The target is an EF-hand domain-containing protein from Myrtoideae.

Target sequence: MAHSENEALNQVLALVEAFRAFDSDDDGQITSAELGGIMRSLGYNVSAQEVDAMMREADANRDGLLSVGEFLEMNTKDMDLGELASFLETATITSLHGVDIDVAVDVEDLRLIVQSLLQTQE

Starting minibinder: SARAMIEFARRQLERAADILVMYYRVVRPKSEEERRKAKKKILKRLSNMLKLLKKLASPILSEEEMEEIEEIYEEYEEKLEEIIDNN

Nothing here is measured: every structure and outcome is a computed prediction.

What happens if the binder takes Y23Q in helix 1 and K51Q in helix 2? Predicted binding is weaker, and the starting design remains the parent, the best design so far. An aromatic ring and a positive charge give way to neutral amides, but neither design is placed reliably on the target, so contacts cannot explain the difference.

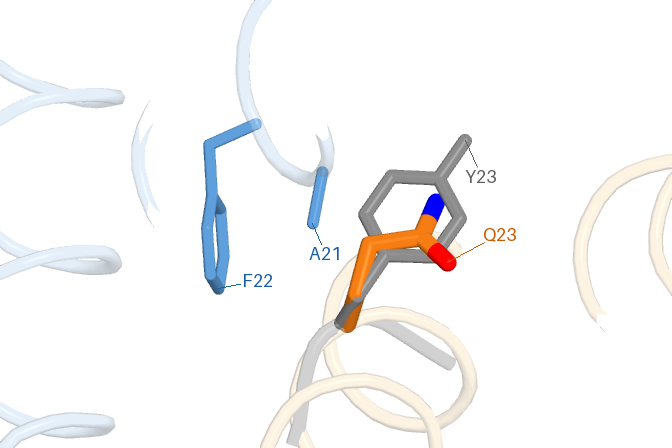
Binder edit Y23Q, with the old side chain in gray, the new one in orange, and target residues A21 and F22 in blue. Throughout, dashed lines are the polar contacts of just the one model drawn; the description keeps to bonds found in a majority of the models.

How about F8V, in helix 1? The modelled interface deteriorates, and the parent stays. Valine is smaller than phenylalanine and less suited to a helix, which may matter, though the binder's placement is uncertain with either residue.

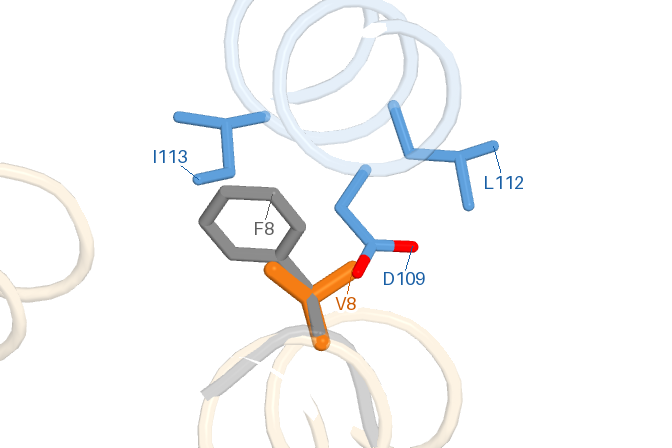
F8V with target D109, L112 and I113, the old binder laid onto the new pose.

Suppose helix 2 takes R45D and K55L: which way does the prediction move? Toward weaker binding, so both edits are dropped. Two positive side chains become an acid and a hydrocarbon, and again there is no trustworthy pose from which to read a cause.

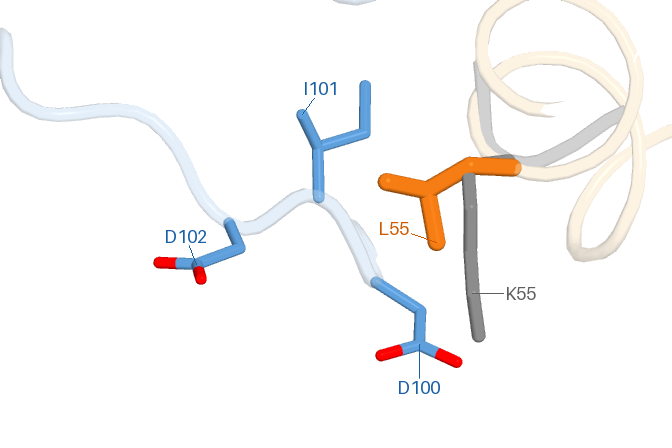
K55L with target D100, I101 and D102, the old binder laid onto the new pose.

And K55S on its own? The modelled interface improves greatly, and this mutant becomes the parent. Where the lysine design had no settled position, the binder now docks with S55 hydrogen-bonding to the target's S95 and resting against its V103. A short side chain with a hydroxyl plausibly lets helix 2 sit close while gaining a polar partner.

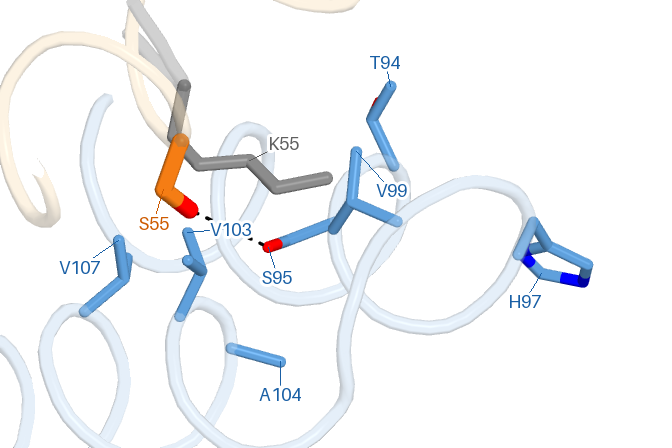
K55S among target residues including T94, S95, V99, V103 and V107.

What do M22D in helix 1 and K41R in helix 2 do together? They strengthen predicted binding, and both are carried forward. M22 only leaned on the target's S41, whereas D22 also hydrogen-bonds to it. R41 keeps the lysine's hydrogen bonds to the target backbone at R20, A21 and D23 and its salt bridge to D26, while its packing moves from A21 to S24. The binder's Y23 also gains a hydrogen bond to that serine. The richer polar network probably helps, but neither edit can be credited alone.

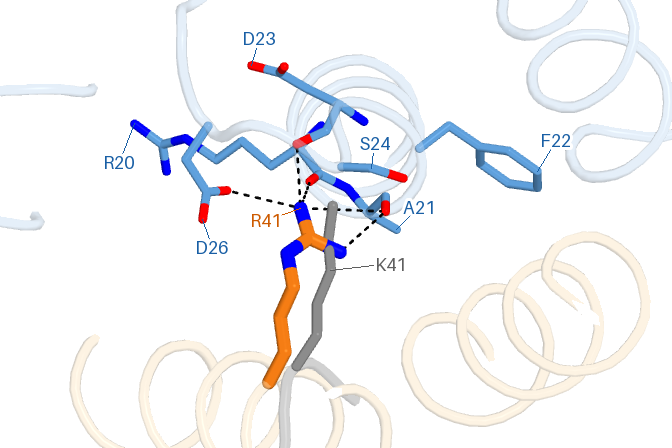
K41R with target R20, A21, F22, D23, S24 and D26.

How does L20N, in helix 1, fare? Predicted binding is far weaker, and the parent stands. The leucine only grazed the target's A21, yet the mutant can no longer be docked reliably. So slight a contact hardly explains that; perhaps asparagine, polar and a poor helix former, disturbs the binder's own helix.

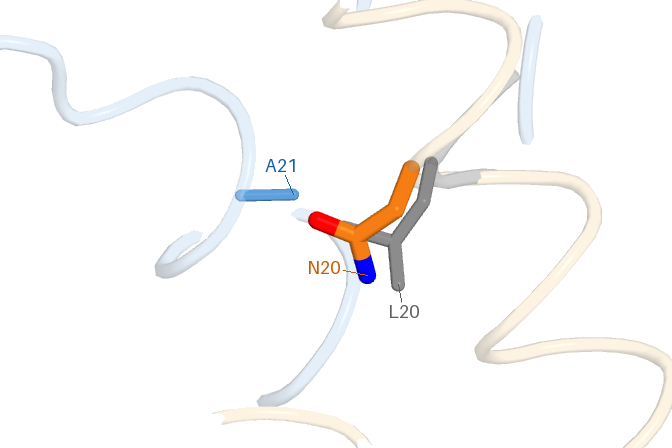
L20N beside target A21.

What about R15M in helix 1 with K44R in helix 2? The modelled interface deteriorates sharply, and the pair is set aside. R15 hydrogen-bonded to both the backbone and the side chain of the target's N10; methionine retains only the packing against target A14. R44 brushes the target's D26, where lysine had no lasting partner. Elsewhere, binder F8 and Q12 gain contact with target M1 and N10, but D22 and Y23 lose their hydrogen bonds and R41 its packing against target S24. Losing the bonds to N10 is a likely cause, though the edits are not separated.

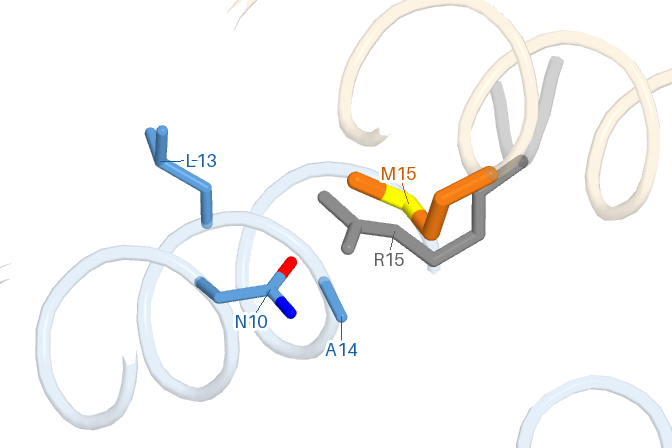
R15M with target N10, L13 and A14.

What if R15I and Y23L both go into helix 1? This mutant is predicted to bind much more weakly and is discarded. It has no dependable pose. In the parent, R15 bonds to target N10, while Y23 lies against target A21 and F22 and bonds to S24. Aliphatic side chains cannot make those hydrogen bonds, so either edit could be responsible.

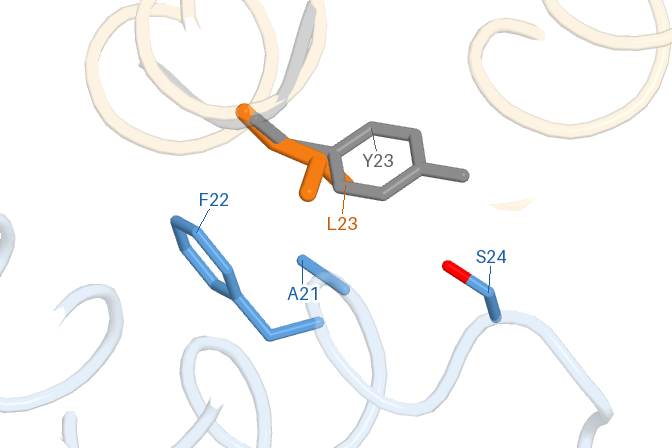
Y23L with target A21, F22 and S24, the mutant laid onto the parent's pose.

Where do Y23V in helix 1 and S55N in helix 2 lead? To far weaker predicted binding, leaving the parent in place. The binder's position becomes uncertain. Valine lacks the ring and hydroxyl that met the target's A21, F22 and S24, and asparagine may fit less neatly than serine beside its S95 and V103. We cannot tell which matters more.

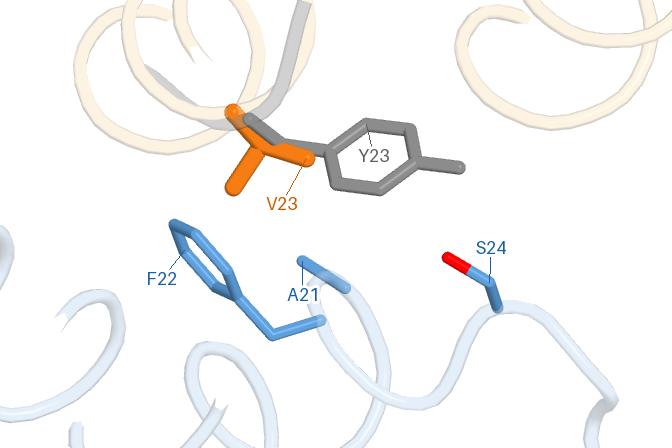
Y23V with target A21, F22 and S24, the mutant laid onto the parent's pose.

What would you expect of R45L, in helix 2? The modelled interface deteriorates severely, so arginine stays. R45 formed a salt bridge with the target's E17 and lay against its R20, despite their like charges. Leucine removes that repulsion along with the salt bridge, and no reliable pose remains. This suggests that pairing with E17 is worth more than the nearby positive charge costs.

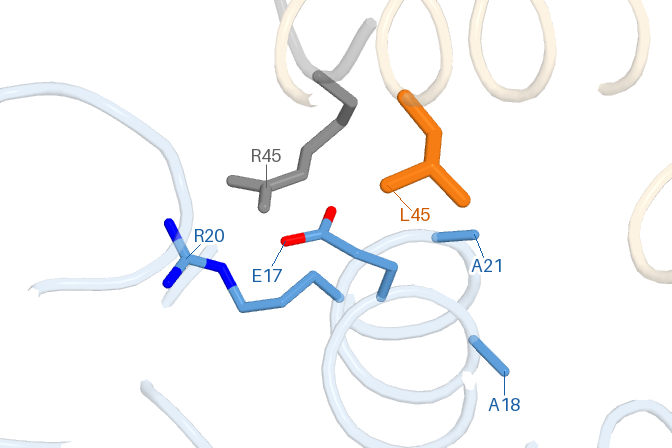
R45L with target E17, A18, R20 and A21.

What comes of reversing two charges in helix 3, with E77K and E78R? Predicted binding is essentially unchanged, and the edits are not kept. Neither position touches the target consistently before or after, which probably explains why so large a change in charge matters so little.

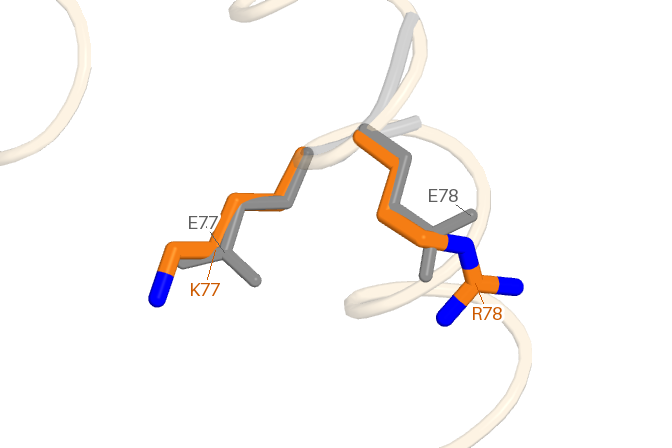
E77K and E78R, with no target residue near enough to draw.

How do V26F in helix 1 and S55K in helix 2 compare with the parent? The modelled interface holds about level, and the parent is retained. Valine touched only the target's F22, while phenylalanine also reaches A33 and E34. Lysine trades serine's contacts with target S95 and V103 for packing against V99 and V107, and the binder's P59 leaves target T94. A gain may be cancelling a loss. Notice that lysine at 55 is tolerated in this setting, so serine is not indispensable.

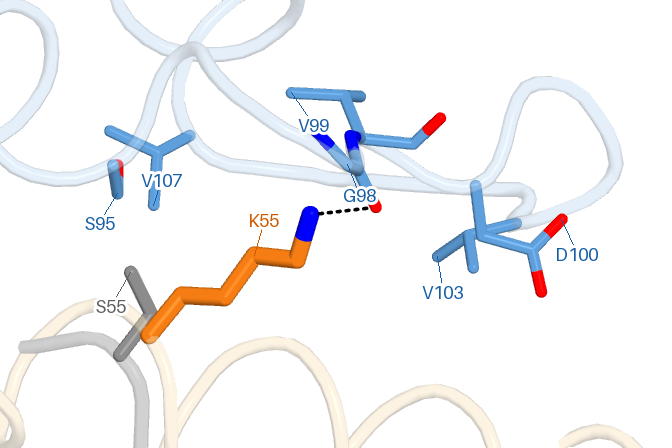
S55K among target residues including S95, V99, V103 and V107.

What does P59R do in helix 2? It weakens predicted binding greatly and is rejected. Proline sat against the target's T94; with arginine, the binder finds no clear placement. A long, charged side chain may not fit here, or proline may shape this part of the binder's backbone.

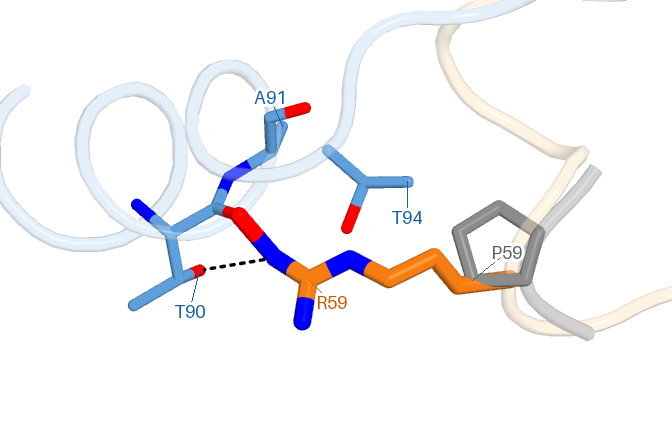
P59R with target T90, A91 and T94.

Back in helix 1, what about L20A? There is little change in predicted binding, and the parent keeps leucine. The faint contact with target A21 disappears, while binder R11 and A16 come to rest against target N10 and E17. Leucine's bulk thus seems dispensable, and since alanine favors helices, the earlier trouble with L20N more likely lies in asparagine itself.

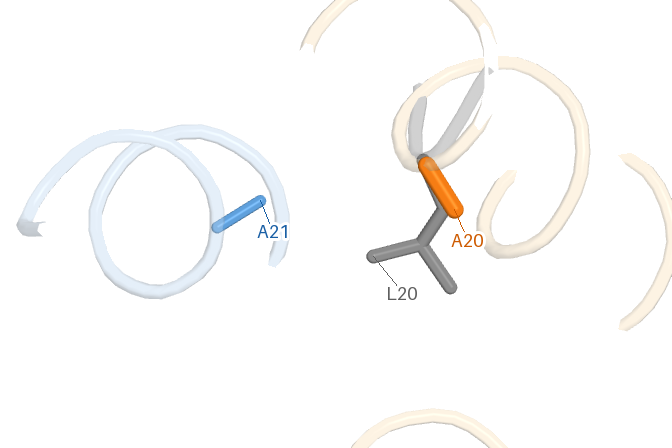
L20A beside target A21.

What if V26F in helix 1 is paired with K44R in helix 2? The modelled interface improves, and this mutant is the new parent. F26 again extends valine's contact with target F22 to A33 and E34. R44 forms a salt bridge with the target's D26, where lysine made no steady contact. A broader ring and an added charge pair both plausibly contribute. Each edit appeared earlier in a mutant that was not kept, a reminder that a pair's outcome is no verdict on either member.

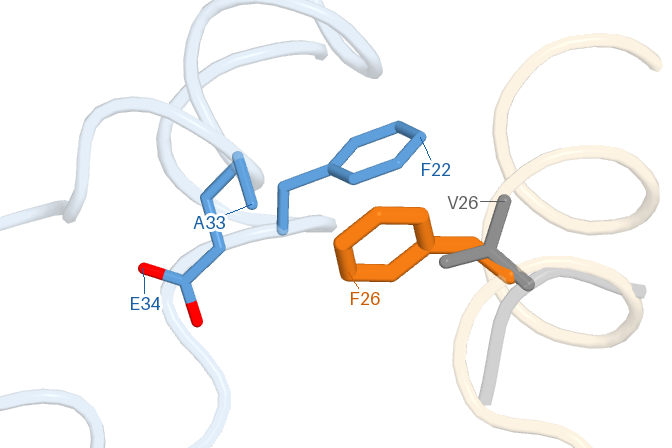
V26F with target F22, A33 and E34.

How does the new parent respond to I19Q in helix 1 and P59S in helix 2? Predicted binding becomes much weaker, and neither edit is retained. The pose shifts: position 19 moves from the target's A18 to its L96, and position 59 loses T94. Binder R15 also loses its bond to the backbone of target N10, R44 its salt bridge to target D26, and L52 its contact with target D106. One or both of the original nonpolar side chains may help hold the helices in register.

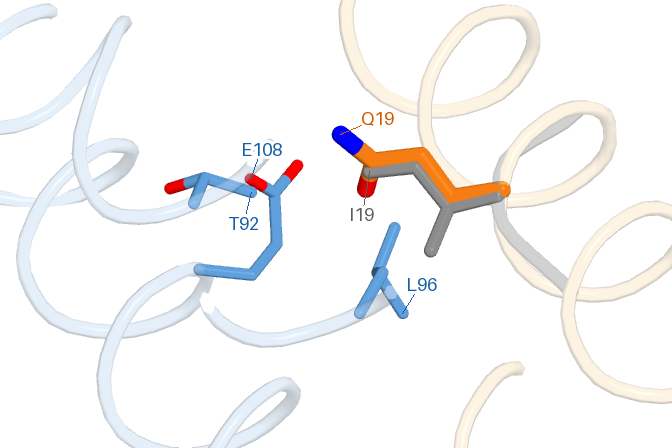
I19Q with target T92, L96 and E108, the old binder laid onto the new pose.

And L52K with I60L, both in helix 2? The modelled interface deteriorates markedly, so the parent stays. L52 nestled against the target's D106, V107 and L110; lysine gives up that packing and lies near the target's R20, a like charge. Position 60 has no steady target contact either way, making L52K the likelier cause, although it is not tested alone.

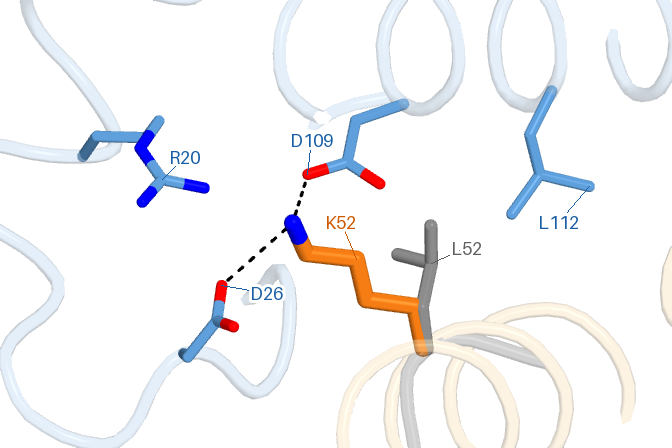
L52K with target R20, D26, D109 and L112, the old binder laid onto the new pose.

The best design overall carries M22D, V26F, K41R, K44R and K55S. Its predicted binding is far stronger than the starting design's, and its interface is modelled with confidence.

Final sequence: SARAMIEFARRQLERAADILVDYYRFVRPKSEEERRKAKKRILRRLSNMLKLLKSLASPILSEEEMEEIEEIYEEYEEKLEEIIDNN

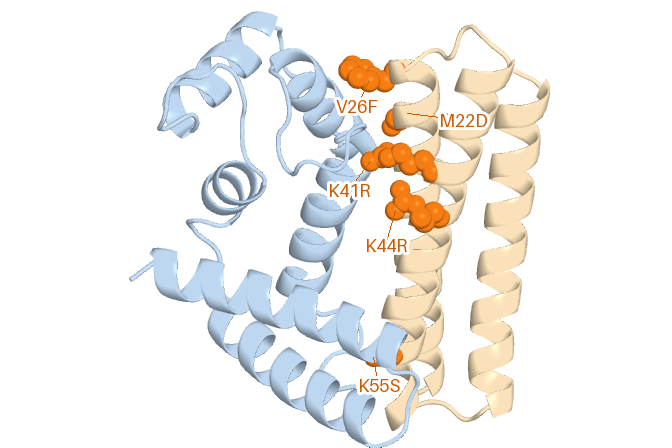
The final complex, with the target in pale blue, the binder in pale orange, and side chains that differ from the start as orange spheres.

So what does this target want from a binder? Along helix 1, the predictions favor nonpolar packing interspersed with hydrogen bonds. Binder F8 lies against target L9, N10 and L13, I19 against A18, and an aromatic ring at 26 against F22, A33 and E34. Binder Q12 and R15 bond to target N10, and D22 to S41, while Y23 offers a ring to target A21 and F22 and a hydrogen bond to S24.

Along helix 2, they favor positive side chains first: arginines at 41 and 44 for the target's loop around D26, and at 45 for its E17. Nonpolar residues follow, with binder M49 against target E17, L52 against D106, V107 and L110, L56 against F87, and P59 against T94. Among them, a small hydroxyl at 55 suits the target's S95.

The predictions argue against asparagine at 20, leucine at 45 and arginine at 59, each tested alone. Less directly, through paired edits, they also discourage removing the hydrogen-bonding groups at 15 and 23, making 19 polar, or placing a positive charge at 52.